Substitutions in a minibinder against a nuclear transport factor 2 family protein

The surface covered by this binder combined nonpolar side chains on the target's strands, the edge of a helix, and loops bearing both charged residues and prolines. The target was a nuclear transport factor 2 family protein from Caulobacteraceae, and the binder was a helical miniprotein of 81 residues. All structures and binding effects described here were predicted by computer, and none was measured in a laboratory.

Target sequence: MEFDEIWALEKSLWLGGPDAYAGLLHPRCLMAFAEMGVLGVEAVIESLTGPRWQAVTPSDIVIAQAANDLIVFGYRASAERADAPPYRCVCTSTYLRSGDRWLVVQHQQSAEA

Starting binder sequence: MNAAERIAAVAYEAGGEFPRLADELERAYERWVREGTPEARRRLRDVLREIEERAREAGERLYKAVKADVIYLMVHPGVAQ

Modelled complex:
């Protein structure tokens, strides 16, 4: 899978809300955040109670296809909301092919200072 | 209403020590938005954790009323507006 394709999927999790998550997350997905620990799909979707990021820029991109149906995506993110300092983090996401779709089964953010 | 304001509204209505925690939350949130420092973030996180813990102790209804907004503020460390 090319960068443009995987980034389009990943970007939707930064900019989109509950419907975007419901369409992209594998039912067994786990997401890790330093300040909250590990969250499952229901908790992540329920937590989308406020504005989403307005823009996100990736850098230091690494794409590793570990199997025909498994892609690991690593990147550094710079995310913005109105009138706020940008949020920067280092991320991984793991995508599993399910039929004709790629679904997220793992995501982690490691916040930078 | 942002996530911090929703938590505070719930906490004010709950009575007991929750109105004090609501005041602390609003001050911590305003400081975090204004300053954006690791220290202000740490204070905001600590207040959110206390509200979550005390709400869990007070009962499942109150806990469920604040949980989503607490998680939102914890996983979205930028300014929420």
């Amino acid at each position: 899978m090319e960068f443009d394709e995987i980034w389009a999927l990943e970007k939707s999790l930064w900019l989109g809300g509950p419907d975007a998550y419901a369409g992209l997350l594998h039912p067994r997905c786990l997401m890790a955040f330093a300040e909250m620990g590990v969250l499952g799909v229901e908790a992540v979707i329920e937590s989308l109670t406020g504005p989403r990021w307005q823009a996100v820029t990736p850098s230091d991109i690494v794409i590793a296809q570990a199997a025909n149906d498994l892609i690991v995506f690593g990147y550094r993110a710079s995310a913005e909301r109105a009138d706020a300092p940008p949020y920067r983090c280092v991320c991984t996401s793991t995508y599993l092919r399910s039929g004709d779709r790629w679904l997220v089964v793992q995501h982690q953010q490691s916040a930078e200072a | 209403m942002n996530a911090a304001e929703r938590i505070a509204a719930v906490a004010y209505e709950a009575g007991g020590e929750f109105p004090r925690l609501a005041d602390e939350l609003e001050r911590a949130y305003e400081r975090w938005v204004r300053e954006g420092t690791p220290e202000a973030r740490r204070r905001l996180r600590d207040v959110l954790r206390e509200i979550e813990e005390r709400a869990r102790e007070a009962g499942e209804r109150l806990y469920k009323a604040v949980k989503a907004d607490v998680i939102y503020l914890m996983v979205h460390p930028g300014v929420a507006q």

In the starting model, the binder's fourth helix supplied most of the interface, lying against target residues that included Phe33, Met36 and Ser47. Arginines on its first and third helices reached the target's Thr49 and Glu35, respectively. Each step made one substitution in the running best, initially this design, and was compared with it.

The first step was Tyr72→Leu in the fourth helix. The tyrosine lay against target Ser47 and Gly50 and hydrogen-bonded to Arg81 and the backbone of Pro51. The variant scored below the running best and was dropped. It could not be placed reliably on the target, possibly because leucine has neither the flat ring nor the hydroxyl group of tyrosine.

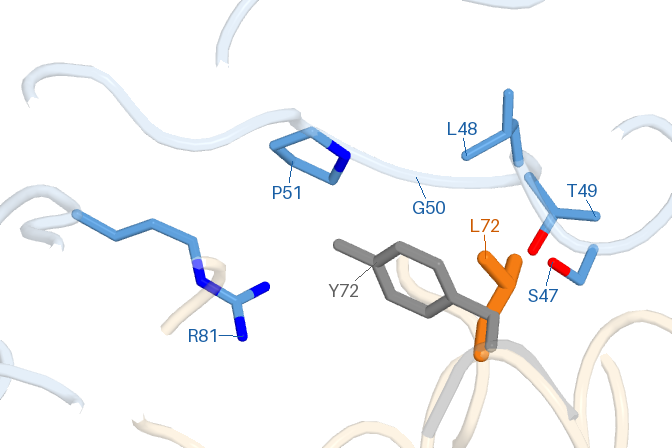
Tyr72→Leu overlaid on the earlier pose, with the old side chain gray, the new one orange, and target residues including Gly50, Pro51 and Arg81 blue. In every panel, a dashed line is a polar contact in that particular model; the text follows the consensus of the predictions, so the two can differ.

Arg6→Glu, in the first helix, replaced a side chain that hydrogen-bonded to target Thr49, including its backbone. This substitution was predicted to destabilize the complex and was not kept. No dependable binding geometry emerged. Arginine can donate hydrogen bonds to a backbone carbonyl and a charged glutamate cannot, which may account for the loss.

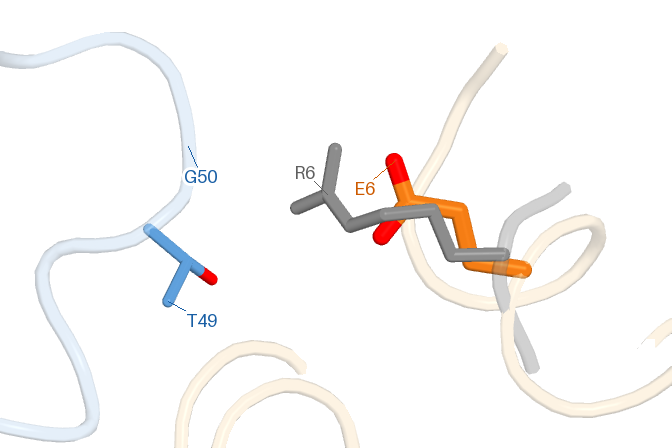
Arg6→Glu beside target Thr49 and Gly50.

Glu26→Asp shortened a second-helix residue that had no consistent contact with the target. It scored below the running best and was discarded, its placement uncertain. The contacts offered no explanation, although aspartate generally favors helices less than glutamate does.

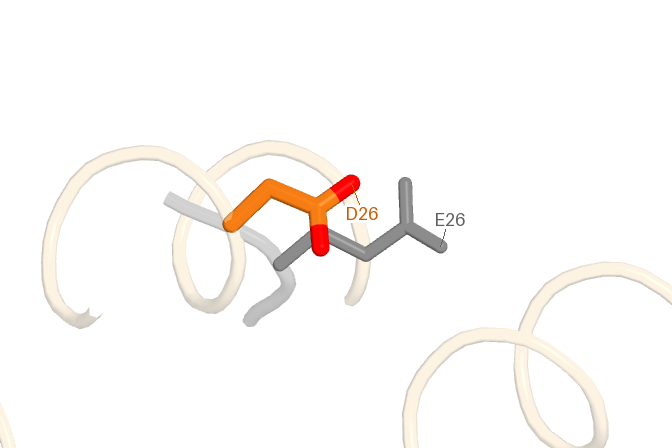
Glu26→Asp overlaid on the earlier pose, with no target residue near enough to draw.

Next came Pro77→Met in the fourth helix, where the proline rested against target Tyr87. The substitution was predicted to stabilize the complex greatly, and the variant became the running best. Methionine only grazed target Trp53, Arg81 and Ala84, but the binder shifted. Its Trp32 met target Pro85, its Tyr72 left target Ser47 and settled against Pro51, and its Arg49 traded a backbone hydrogen bond with target Glu35 for a salt bridge, while binder Arg41 lost its own bridge to that glutamate. Removing proline's backbone constraint may have let the whole binder seat itself better.

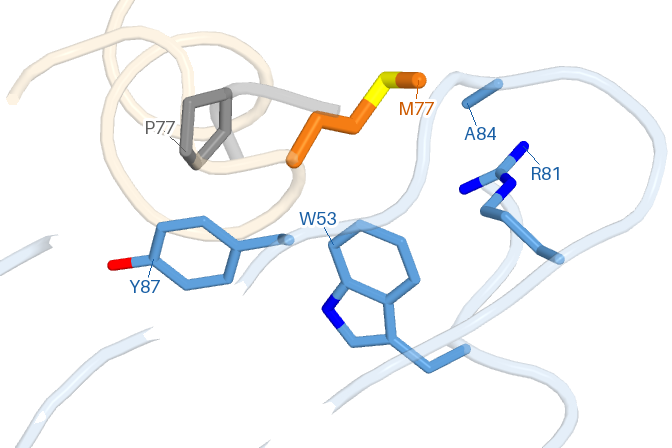
Pro77→Met among target Trp53, Arg81, Ala84 and Tyr87.

Gly36→Leu added a side chain in the loop after the second helix, where glycine had brushed target Pro85. The result scored far below the running best and was set aside. Leucine did lie against target Ala84 and Pro85, so the cost may have arisen within the binder's loop, as glycine allows backbone angles that strain other residues.

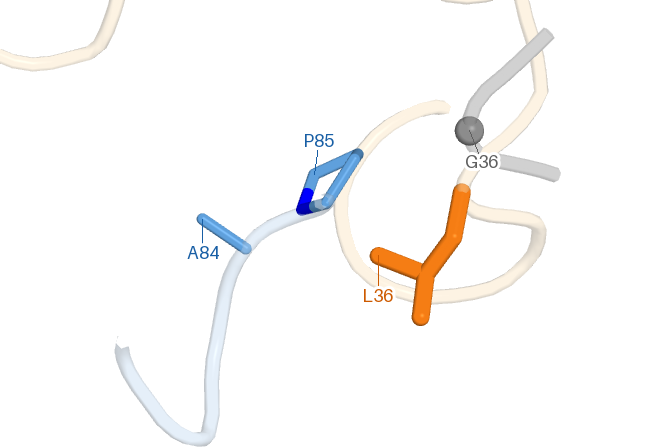
Gly36→Leu next to target Ala84 and Pro85.

In the fourth helix, Asp69→Gln altered another hydrogen-bond partner of target Thr49. The prediction was a destabilized complex, and aspartate stayed. Glutamine still bonded to the threonine, but binder Arg6 lost a hydrogen bond to it. The short, negative aspartate may have helped hold that arginine in position.

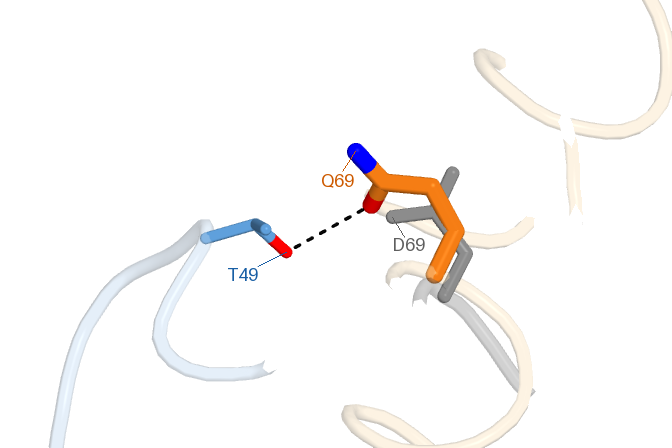
Asp69→Gln with target Thr49.

Tyr72→Leu was then tried in the design carrying Met77. Here the tyrosine lay over target Gly50 and Pro51, still hydrogen-bonded to Arg81 and the Pro51 backbone. The variant scored far below the running best and was rejected. Its position on the target was again unresolved, suggesting that the tyrosine mattered in both poses.

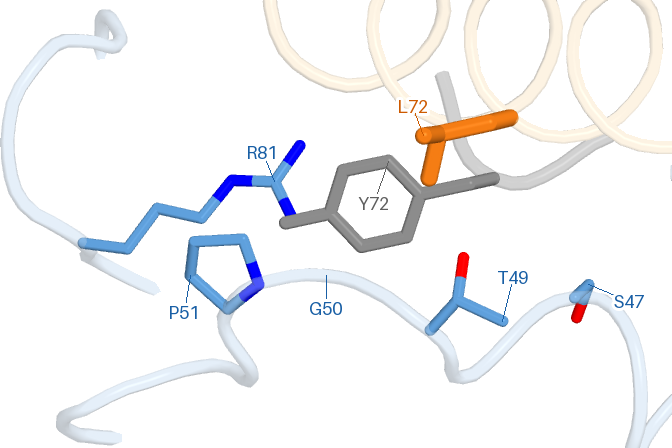
Tyr72→Leu near target Ser47, Gly50, Pro51 and Arg81.

Gly78→Gln changed a loop residue just beyond the fourth helix that had made only faint contact with target Tyr87. It was predicted to destabilize the complex strongly, so glycine remained. Glutamine leaned on Tyr87 and hydrogen-bonded to it, but binder Val75 lost target Met36, and binder His76 exchanged target Ser47 for Arg52 and Trp53. The local gain apparently disturbed more valuable contacts nearby.

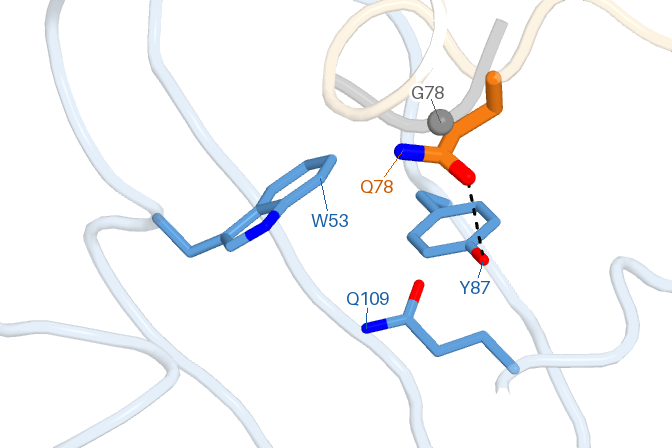
Gly78→Gln with target Trp53, Tyr87 and Gln109.

His76→Arg replaced a fourth-helix histidine that nestled against target Ser47 and Leu48, hydrogen-bonding to Ser47 and, through its own backbone, to Trp53. This step scored far below the running best and was not carried forward. The model gave no trustworthy arrangement of the two proteins. A long, charged arginine probably fitted poorly where a compact ring had been, particularly near the target's Arg52 and Arg81.

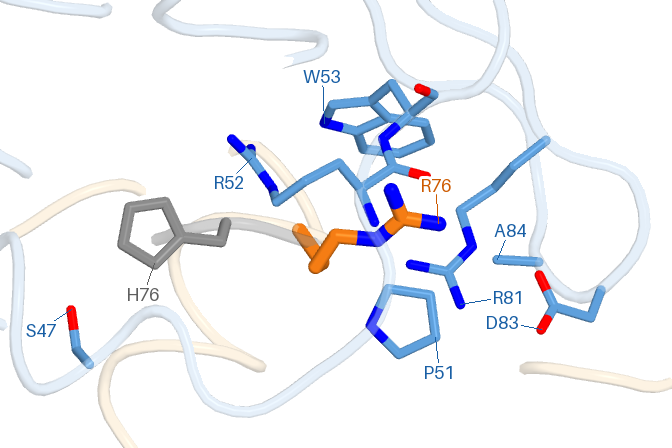
His76→Arg overlaid on the earlier pose, near target Ser47, Arg52, Trp53 and Arg81.

Tyr72→Asn put a small amide in place of the ring that covered target Gly50 and Pro51 and reached Arg81. A large destabilization was predicted, and tyrosine was retained. The new contacts could not be assigned with confidence. Since neither nonpolar leucine nor polar asparagine served, the site seemed to need tyrosine's combination of flat surface, reach and hydrogen bonding.

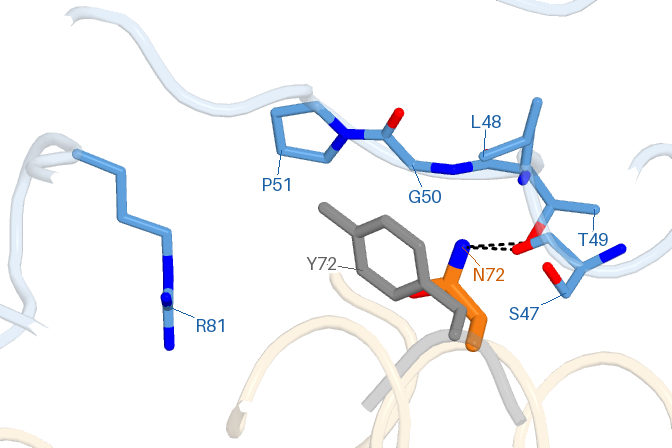
Tyr72→Asn beside target Ser47, Gly50, Pro51 and Arg81.

One position earlier in that helix, Ile71→Ser exchanged a side chain that pressed against target Ser47. The variant fell far below the running best in score and was dropped. It had no well-defined bound position, plausibly because the small, polar serine left unfilled the space near target Met36, Leu39 and Ser47.

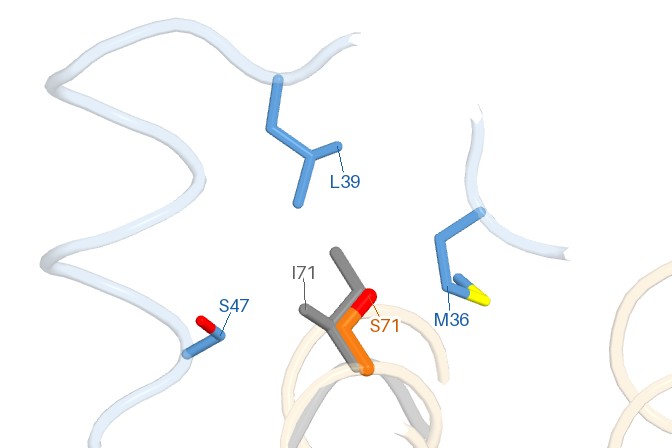
Ile71→Ser overlaid on the earlier pose, with target Met36, Leu39 and Ser47.

Val33→Met lengthened a second-helix residue that skimmed target Asp83 and Pro85. It scored about level with the running best, which stayed unchanged. Methionine reached target Ala84, but that contact brought no clear predicted benefit, perhaps because ordering so flexible a side chain has a cost.

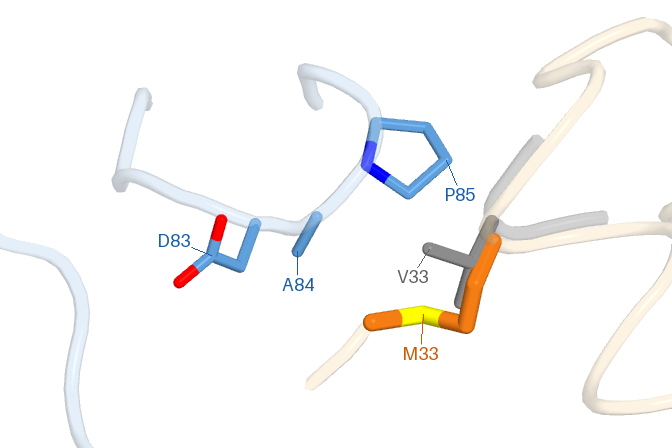
Val33→Met facing target Asp83, Ala84 and Pro85.

Val33→Leu started from the same valine, with its light contact to target Asp83 and Pro85. This variant scored above the running best and took its place. Like methionine, leucine rested on target Ala84, so the contact alone did not explain the difference. With fewer rotatable bonds, leucine may have covered that small nonpolar patch at less cost, and it also suits a helix better than valine.

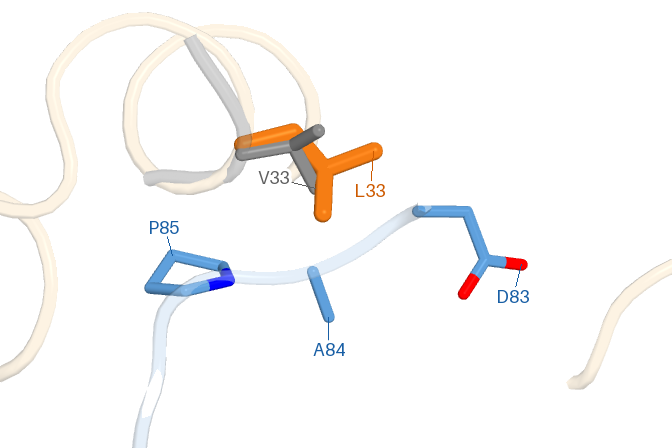
Val33→Leu facing target Asp83, Ala84 and Pro85.

Leu33→Tyr then enlarged the side chain sitting on target Ala84. It was predicted to destabilize the complex markedly, and leucine was kept. Tyrosine spread over target Arg81, Ala82 and Ala84 and hydrogen-bonded to the Ala82 backbone. Elsewhere, binder Gln81 gained contact with target Phe33 and Gln109, while binder Arg6 lost a hydrogen bond to target Thr49. Despite the added contacts, the ring may have been too bulky to fit without straining the rest of the interface.

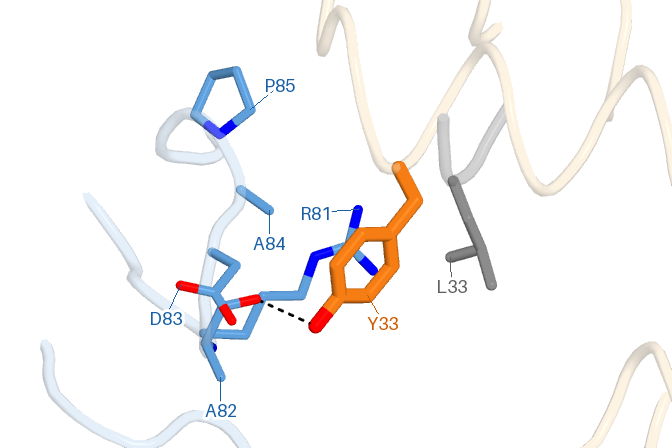
Leu33→Tyr along the target loop from Arg81 to Pro85.

In the third helix, Arg49→Lys changed a residue that formed a salt bridge with target Glu35. Predicted stability was essentially unchanged, and the substitution was not adopted. Lysine kept the bridge and also lay against the glutamate, suggesting that positive charge mattered more here than the group carrying it.

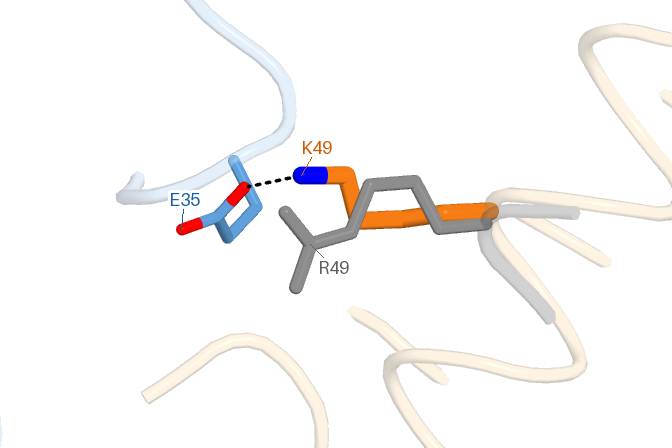
Arg49→Lys with target Glu35.

Glu52→Tyr, also in the third helix, replaced a residue at the very edge of contact with target Met36. The variant scored on a par with the running best, so glutamate stayed. Tyrosine settled onto Met36, binder Met74 met target Glu35, and binder His76 gained contact with target Tyr21 and a hydrogen bond to the target's Val44 backbone. Why these additions brought no advantage was unclear.

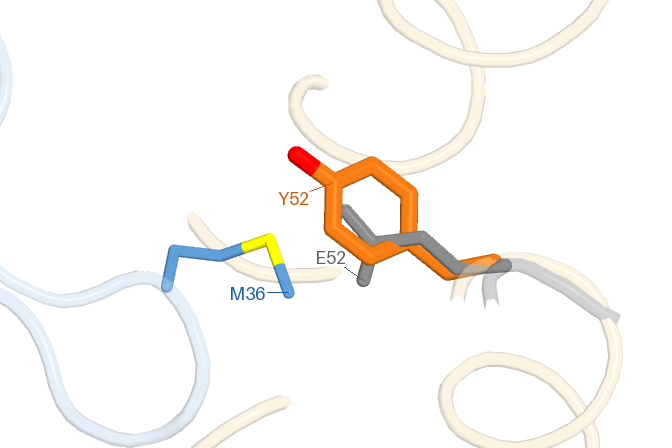
Glu52→Tyr with target Met36.

Met77→Lys placed a charge where the fourth-helix methionine lightly touched target Trp53, Arg81 and Ala84. The complex was predicted to be greatly destabilized, and methionine remained. No reliable pose was found. Lacking proline was evidently not enough at this position: lysine may have been repelled by target Arg81 or penalized for being partly shielded from water.

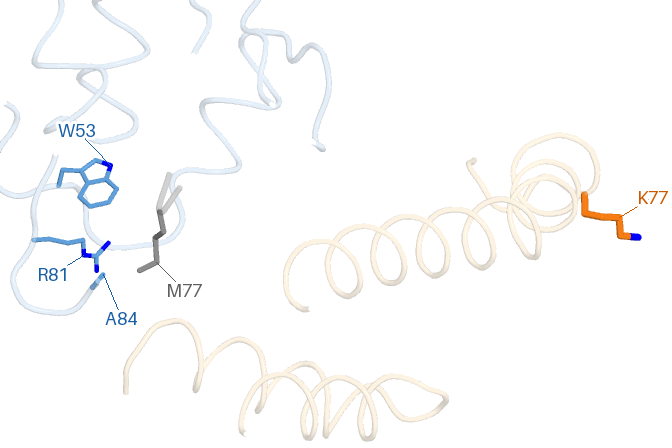
Met77→Lys overlaid on the earlier pose, among target Trp53, Arg81 and Ala84.

Arg45→His shortened a third-helix side chain that lay along target Glu35. It scored far below the running best and was discarded. Histidine still touched Glu35, but the binder moved, losing a hydrogen bond from its Arg6 to target Thr49 and the contacts of its Leu33 with target Ala84 and its Val75 with target Met36. Arginine's length and charge may have helped set the binder's overall orientation.

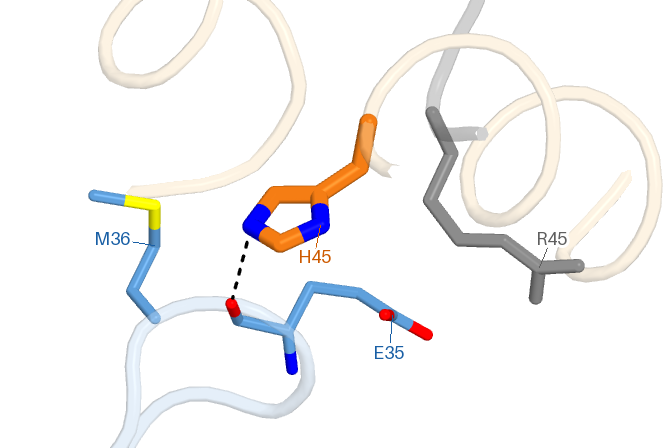
Arg45→His beside target Glu35 and Met36.

The best design overall carried Pro77→Met and Val33→Leu. It scored far above the starting design, and its interface was predicted with confidence.

Final binder sequence: MNAAERIAAVAYEAGGEFPRLADELERAYERWLREGTPEARRRLRDVLREIEERAREAGERLYKAVKADVIYLMVHMGVAQ

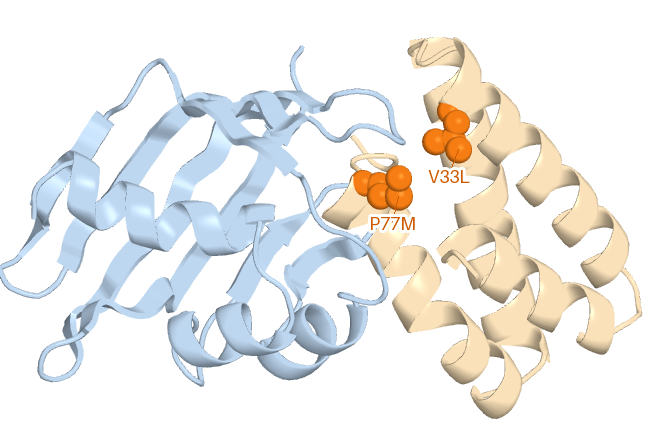
The whole final complex, with the target pale blue, the binder pale orange, and the substituted binder side chains Leu33 and Met77 as orange spheres.

For this target, the predictions favored an interface carried by the binder's fourth helix. Its nonpolar Ile71, Met74 and Val75 together covered target Phe33, Met36 and Leu39, while its Tyr72 and His76 brought hydrogen-bonding rings to the target stretch from Ser47 to Trp53. Around that core, they favored binder Arg6 and Asp69 at target Thr49, and binder Arg45 with either arginine or lysine at position 49 facing target Glu35. Near the target's Ala84 and Pro85, where binder Trp32 also rested, the preferred choices were a medium-sized leucine at binder position 33 and an uncharged methionine at 77.

The predictions disfavored shrinking binder Ile71 or Tyr72, arginine at 76, proline or lysine at 77, tyrosine at 33, aspartate at 26, and the larger side chains tried at loop glycines 36 and 78. Extra contacts alone were a poor guide, since several variants gained them and scored no higher or far lower, in some cases while losing the binder's established contacts with target Thr49 or Met36.